# Side-chain replacements in a minibinder against endoribonuclease Nob1

The target is endoribonuclease Nob1 from Thermoprotei.

Target sequence: MCESKVPVLDTAALITKIILQIPTKQYTVAEVLDEVRDEESRKALRIALETGKLSIVKPSEESLKKVREVARKIGELANLSKTDLAVAALALDFKNRGLEPVIYTDDYSLQNLAKSLGITFHPIRTRGIARKRKYMVYCPACGYVASSENEKICPRCGHRLSRKPIS

Starting binder sequence: QNNSYFSDEQYAELLAHILLENPKLARKMIRLGFMTKKQLKKIKKIAKKLMNGEDDEVSDEDYEEAARIFKAYIRSLN

Co-folded model of the target and the binder:
Amino acid sequence: MCESKVPVLDTAALITKIILQIPTKQYTVAEVLDEVRDEESRKALRIALETGKLSIVKPSEESLKKVREVARKIGELANLSKTDLAVAALALDFKNRGLEPVIYTDDYSLQNLAKSLGITFHPIRTRGIARKRKYMVYCPACGYVASSENEKICPRCGHRLSRKPIS
Amino acid sequence: QNNSYFSDEQYAELLAHILLENPKLARKMIRLGFMTKKQLKKIKKIAKKLMNGEDDEVSDEDYEEAARIFKAYIRSLN
Repeated sequence: MCESKVPVLDTAALITKIILQIPTKQYTVAEVLDEVRDEESRKALRIALETGKLSIVKPSEESLKKVREVARKIGELANLSKTDLAVAALALDFKNRGLEPVIYTDDYSLQNLAKSLGITFHPIRTRGIARKRKYMVYCPACGYVASSENEKICPRCGHRLSRKPIS
Repeated sequence: QNNSYFSDEQYAELLAHILLENPKLARKMIRLGFMTKKQLKKIKKIAKKLMNGEDDEVSDEDYEEAARIFKAYIRSLN
């Protein structure tokens, strides 16, 4: 039995638990190394690449051209990084080979591009931390501090409540 | 101040992935003194929790320990 789905990961997907949760070989693009700017983090990623379960593949110039054209037509080109365009182009190469690429990303612009290319995407969980942050909910107009994170309207002045992280 | 692109959590996740896929490296890291067998067992337990979506059961201290181990190993490579 052949698994036809081919995971293609953006930079954020690489640095989450997604690598552990996908049982099959996974692919990304060399541009992610440019985004990982410090040498220590680059070495960590290179050691991970040596396992062979995560591979860098260069997208074709034909698919890069097509992806940029589609991104411009849908108004997303300015919102997409060079890395995101390369991820989409690699996924398009896989689709053109008759495979089923799945782009792992939380970036709405990349998701919209994937939709326009007929390529499936899978959201990831963007994780700054493993745990829920505590938030205070407060009224920016009058300073009321809510006792519940689910309150939406200030009971004192009627203004919409806001949230900010407790540092 | 450290301008590391990866957080401790991310270092720990990468190390967990690497050690599951590369048992020779795990043995080398123990032999060279970067981690103990007990620490390797803890890192593998982190990996299993993350694979099962049990992220909330991994403590910050476990992430920090795994990150320190990985960073020490990386810094030894030169």

All structures and outcomes described here are computed predictions, untested by experiment.

## The N-terminal loop and the start of helix 1

The first mutant combines F6Y and E9A. In the binder's N-terminal loop, Phe6 rests against target Ile15, Val36, Ser41 and Ala44, while Glu9 in helix 1 has no lasting contact. The pair is predicted to lower affinity, so the starting design remains the parent, the design on which replacements are made. Tyr6 keeps all but Ala44. Its hydroxyl may suit this largely apolar patch poorly, although E9A could contribute.

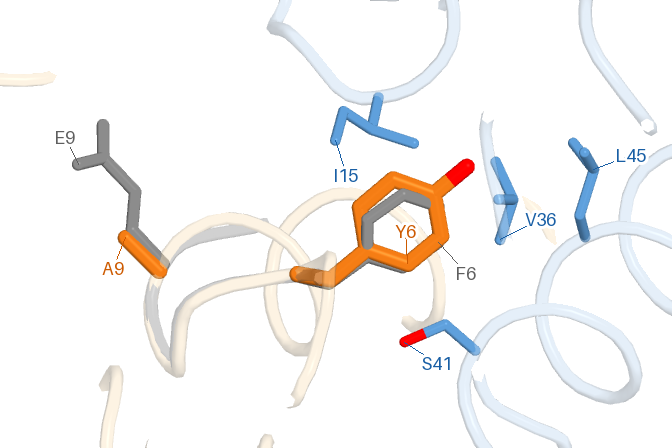
F6Y and E9A near target Ile15, Val36, Ser41 and Leu45, with old side chains gray, new ones orange and target residues blue. The close-ups each come from a single predicted structure, whose polar contacts are dashed; only those that persist from model to model count as bonds in the text.

Next come Q10W and Y63F. Binder Gln10 touches target Ile15 and hydrogen-bonds to its backbone; Tyr63 in helix 4 has no stable partner. This mutant is expected to bind less tightly than the parent. Trp10 reaches target Ile18, Ala44, Leu45 and the Leu14 backbone, and the binder shifts, perhaps to accommodate the bulky indole.

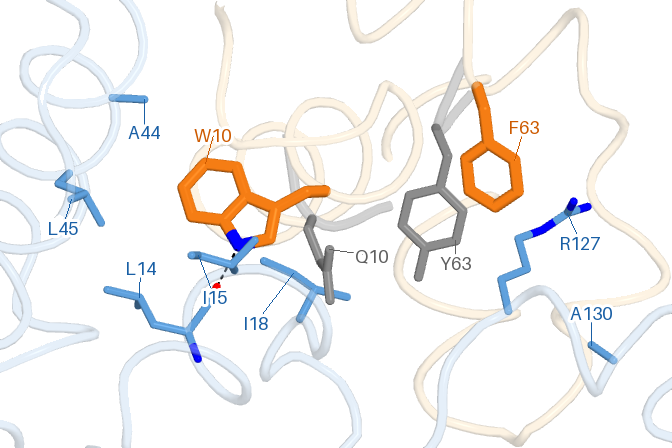
Q10W and Y63F, with target residues including Leu14, Ile15, Ile18, Ala44 and Leu45.

F6H alters the ring lying on target Ile15 and Val36, and S59A changes a loop residue without steady contacts. The prediction amounts to a large loss for binding. His6 disengages and the binder moves, suggesting that a polar imidazole cannot anchor the loop here.

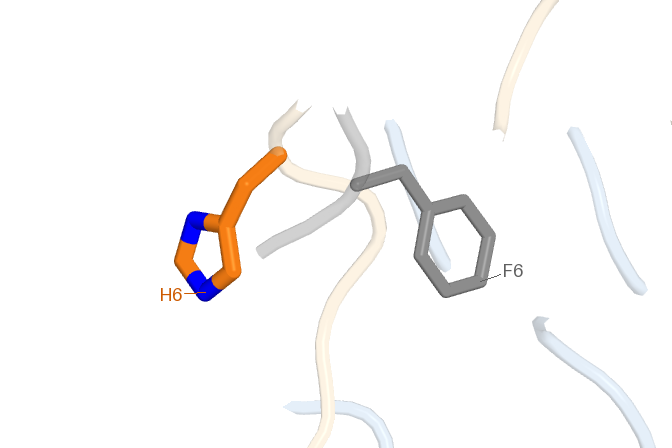
F6H, with the parent superimposed on the mutant's pose.

Q10S shortens the side chain bonded to the target's Ile15 backbone, while K71N replaces a helix 4 lysine lying against target Glu40. Predicted binding is far worse than the parent's. The mutant cannot be placed reliably on the target, so contacts offer no explanation.

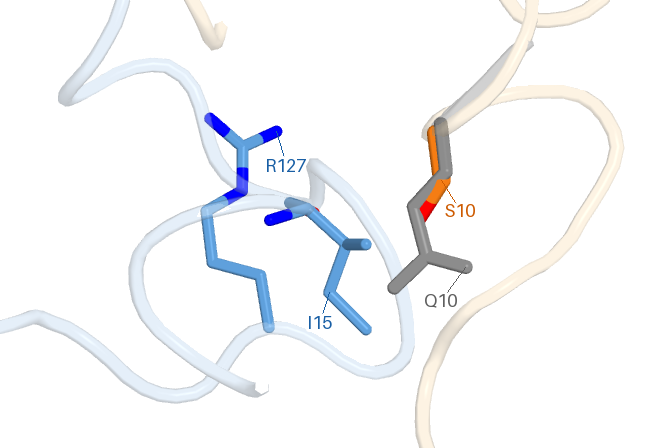
Q10S overlaid on the parent's pose, beside target Ile15 and Arg127.

E9D shortens a binder acid that has no persistent contact. With this replacement, the parent's binding is expected to be matched, and the parent is retained. Asp9 likewise has no partner, which probably explains the indifference.

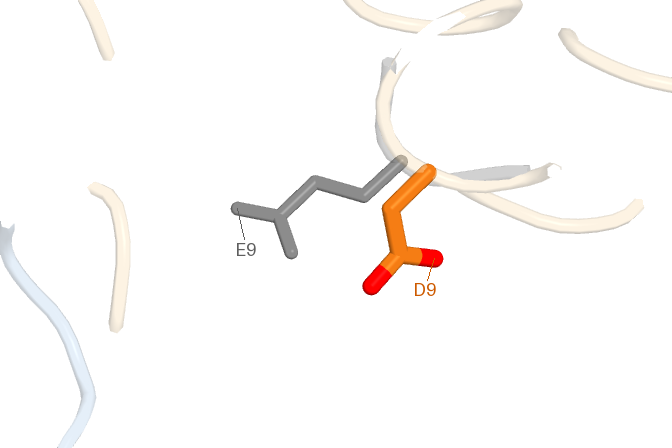
E9D, with the parent superimposed on the mutant's pose.

## The target-facing sides of helices 1 and 4

N2P changes a non-contacting loop residue, and H17Y replaces a helix 1 histidine touching target Ile19, Leu20 and Lys53. The mutant is computed to enhance affinity and becomes the parent. Tyr17 lies against target Ile19, Leu20, Ala48 and Thr51, and hydrogen-bonds to Thr51 and the Leu54 backbone. The longer side chain plausibly spans the apolar surface to reach polar partners, though its effect is not separated from that of Pro2.

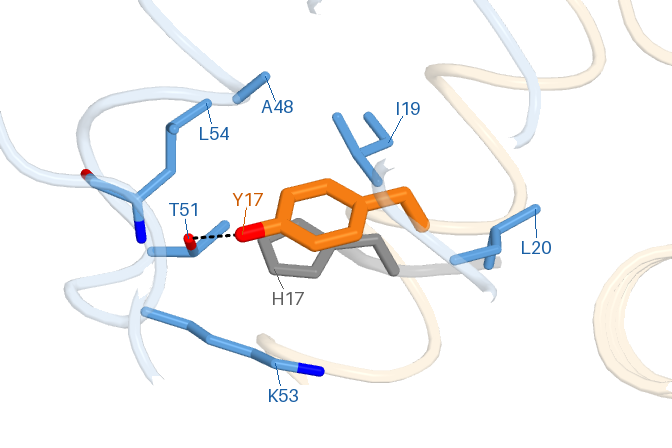
H17Y among target Ile19, Leu20, Ala48, Thr51, Lys53 and Leu54.

N3K and Y11F follow. Binder Asn3 grazes target Asp38, while Tyr11 hydrogen-bonds to target Ser41 and touches Ala44. As modelled, this mutant may well bind as tightly as the parent, which stays. Lys3 is unengaged, and Phe11 meets target Glu40, Ser41 and Ala44, so packing may compensate for the missing hydroxyl.

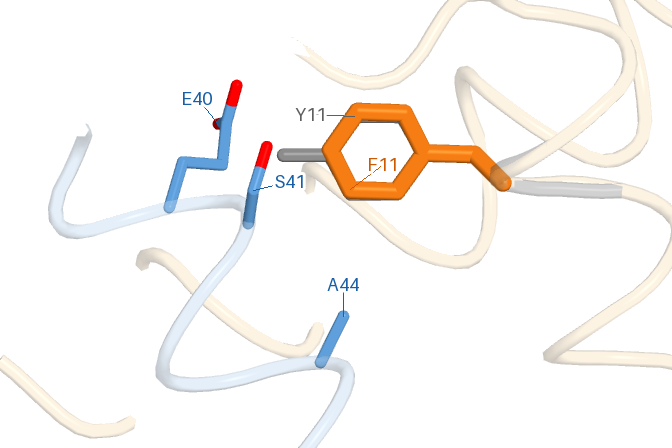
Y11F beside target Glu40, Ser41 and Ala44.

I74T and L77V both lie in helix 4. Ile74 contacts target Glu40, Lys43 and Ala44, and binder Leu77 brushes target Lys43 and Ile47. The prediction reads as a loss for binding. Thr74 retains only Ala44, and Val77 skims Lys43; the smaller side chains probably cover this target helix less well.

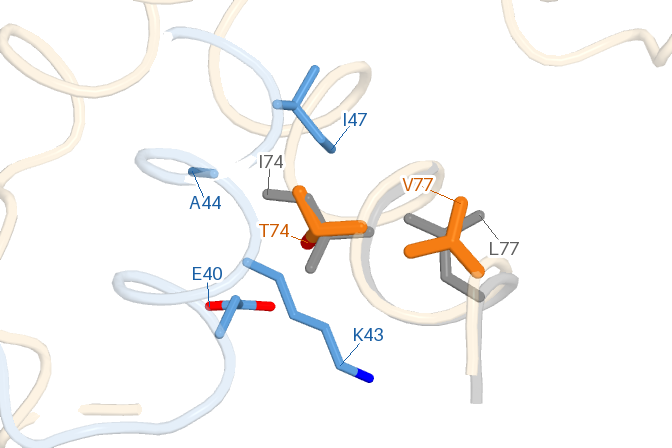
I74T and L77V facing target Glu40, Lys43, Ala44 and Ile47.

N3H replaces the asparagine near target Asp38, and E21Y replaces a helix 1 glutamate that touches target Thr51 and forms a salt bridge with Lys53. Computed binding is on par with the parent's, and neither replacement is kept. His3 finds no partner, while Tyr21 touches both Thr51 and Lys53, suggesting that the salt bridge is dispensable.

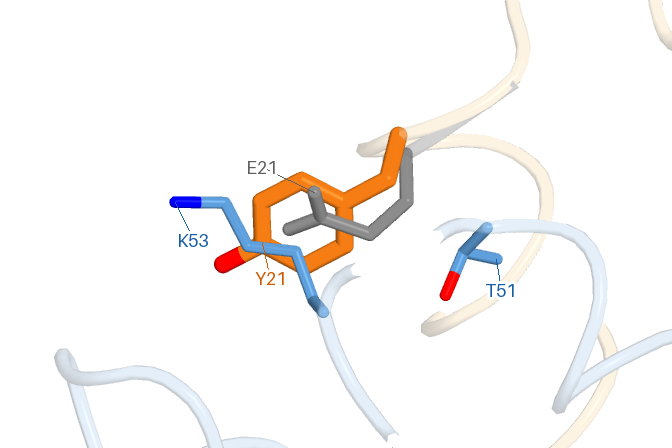
E21Y beside target Thr51 and Lys53.

F6N and Y17L remove two binder rings, one on target Ile15 and Val36, the other extending from target Ile19 to Leu54. If both are made, the parent is predicted to be by far the better binder. Asn6 loses hold of the target, and Leu17 reaches only Ile19 and Leu20. Both sites probably suffer, with polar Asn6 echoing His6.

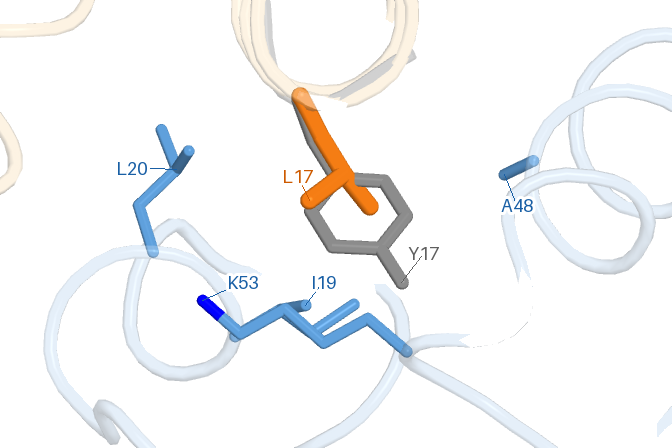
Y17L with target Ile19, Leu20, Ala48 and Lys53.

Y17F removes the hydroxyl that bonds to target Thr51 and Leu54, while F70I replaces a helix 4 ring resting on target Ala44 and Ile47. The prediction classes this mutant as affinity-lowering. Phe17 still packs but lacks those hydrogen bonds, Ile70 has no stable contact, and the binder is displaced. Either loss could be responsible.

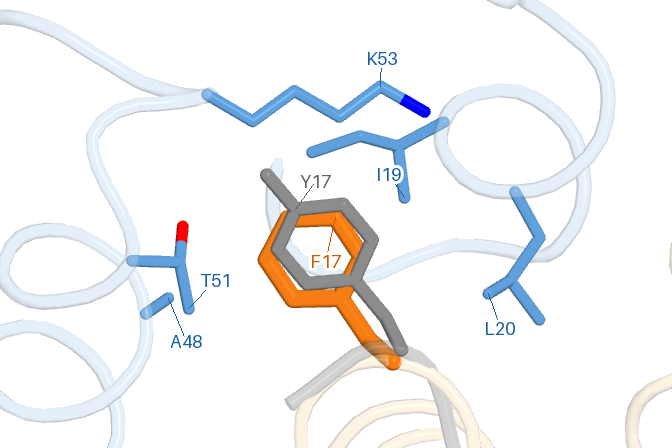
Y17F with target Ile19, Leu20, Ala48, Thr51 and Lys53.

Q10K and Y11M replace the glutamine on target Ile15 and the tyrosine on target Ser41 and Ala44. Together they are expected to bind about as tightly as the parent, and are not carried forward. Lys10 touches target Ile15 and Thr16, and Met11 keeps Ala44. Long, flexible side chains seem sufficient, even without the Ser41 hydrogen bonds.

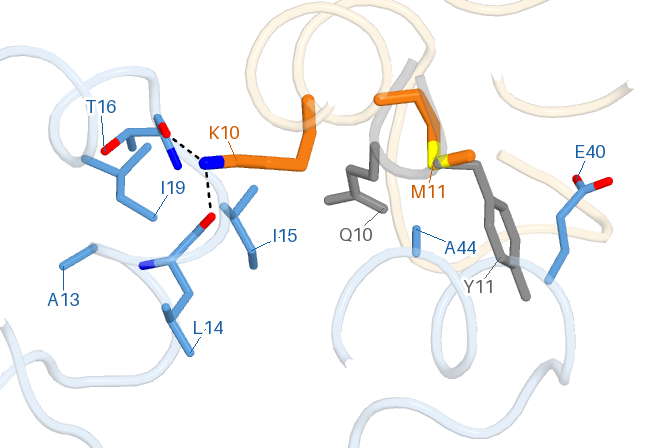
Q10K and Y11M, with target residues including Ile15, Thr16, Glu40 and Ala44.

Y17K changes only the tyrosine that covers target Ile19, Leu20, Ala48 and Thr51 and bonds to Thr51 and Leu54. The computed result is a loss for binding. The new lysine touches Ile19 and Leu20 and bonds to the Ile19 backbone, but gives up the other partners. This isolates the value of Tyr17, which likely lies in combining a broad ring with a polar tip.

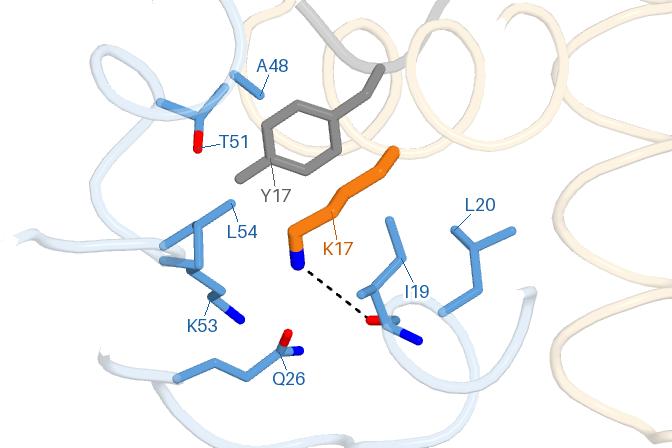
Y17K, with target residues including Ile19, Leu20, Thr51, Lys53 and Leu54.

E21N puts a shorter, neutral amide in place of the glutamate that meets target Thr51 and pairs with Lys53. Predicted binding is better than the parent's, and this mutant takes its place. Asn21 touches both residues without a salt bridge, while binder Phe6 trades target Ala44 for Leu45. The contacts do not clearly explain the gain. Since tyrosine also removed the charge without benefit, compact size may matter.

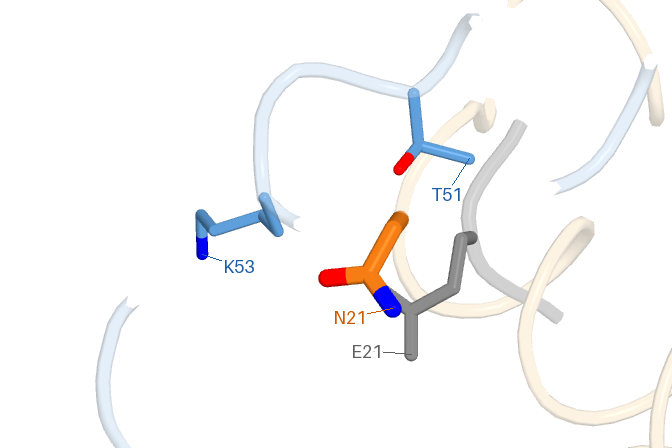
E21N beside target Thr51 and Lys53.

A16V enlarges a helix 1 residue in marginal contact with target Leu20, and F70W enlarges the ring on target Ala44 and Ile47. With both in place, the parent is expected to remain much the stronger binder. Val16 settles on Leu20, but Trp70 keeps only Ile47 and the binder repositions. Together with F70I, this hints at a site fitted to phenylalanine, although neither replacement is tested alone.

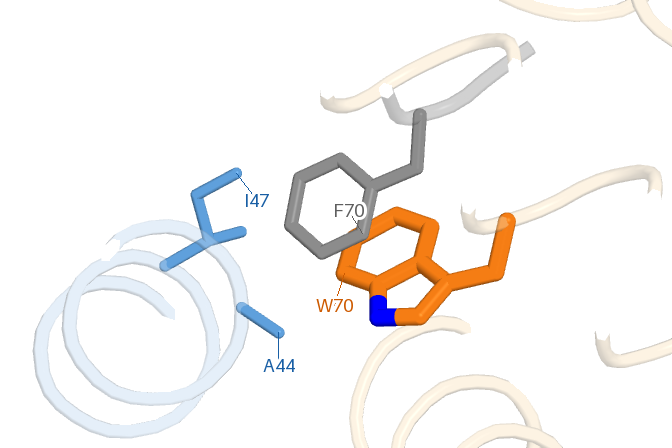
F70W facing target Ala44 and Ile47.

## Helix 1 and its flanking segments

F6L and E13Y are made together. Binder Phe6 now contacts target Ile15, Val36, Ser41 and Leu45; binder Glu13 touches target Thr16 and Lys17 and bonds to the latter's backbone. The mutant is predicted to be affinity-enhancing and becomes the parent. Leu6 retains Ile15 and Ser41, including the backbone hydrogen bond, and Tyr13 lies along Thr16 and Lys17. Binder Leu14 and Ala16 also engage target Leu45 and Leu20, respectively. Leucine may preserve the apolar anchor while helix 1 seats more closely, but the credit cannot be divided between the replacements.

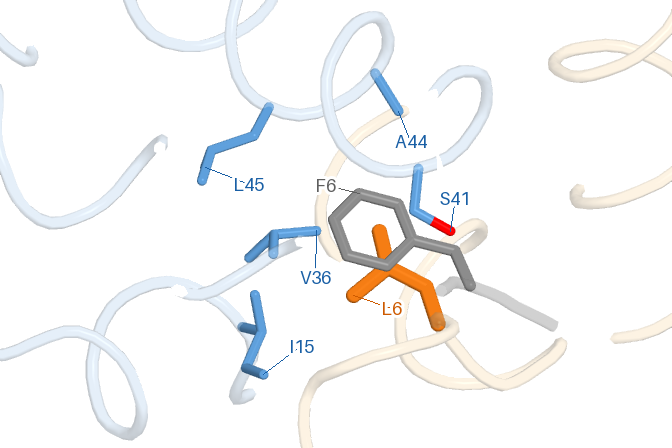
F6L among target Ile15, Val36, Ser41, Ala44 and Leu45.

L25I alters a helix 2 residue that only just reaches target Ile47. On its own, it is modelled to bind about as tightly as the parent, which is kept. Ile25 is equally peripheral, so its branching probably matters little.

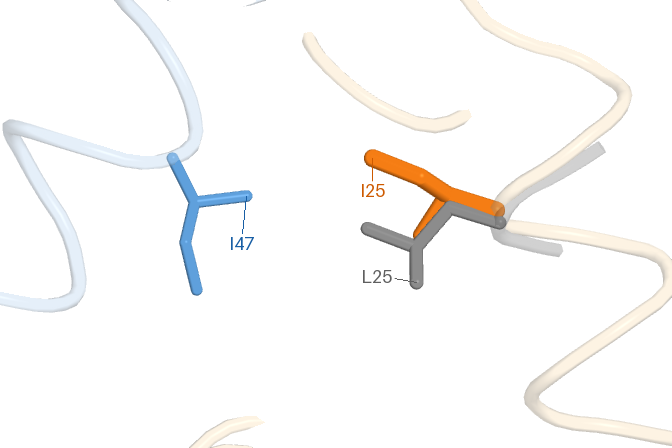
L25I near target Ile47.

## The interface as a whole

The best design carries N2P, F6L, E13Y, H17Y and E21N, and is predicted to bind far better than the starting design.

Final sequence: QPNSYLSDEQYAYLLAYILLNNPKLARKMIRLGFMTKKQLKKIKKIAKKLMNGEDDEVSDEDYEEAARIFKAYIRSLN

In its confidently modelled complex, binder Ser59, Asp60, Glu61 and Glu64 also meet a target region comprising Tyr138, Arg160 and Ser162 to Lys164, although none of these binder residues differs from the start.

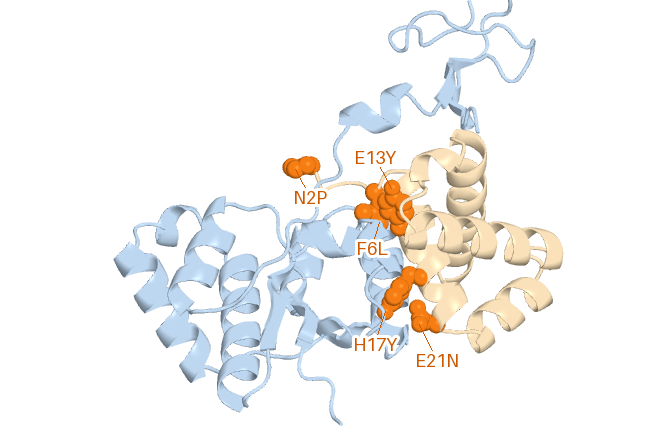
The final complex, with the target pale blue, the binder pale orange and side chains that differ from the start as orange spheres.

The predictions favor a binder that covers the apolar surface around target Ile15, Ile19, Leu20, Ala44 and Ile47. The clearest preference is tyrosine at binder position 17, which both packs and hydrogen-bonds to the target backbone. Asparagine is favored at 21 over a salt-bridging glutamate. Paired replacements suggest leucine or phenylalanine at 6, phenylalanine at 70, isoleucine at 74 and possibly tyrosine at 13. Position 10 accepts glutamine or lysine, and position 11 accepts tyrosine, phenylalanine or methionine.

The predictions disfavor lysine at 17 and, with the caution due to paired replacements, other substitutes for that tyrosine, polar groups at 6, very large or small residues at 10, reshaping at 70 and smaller side chains at 74 and 77.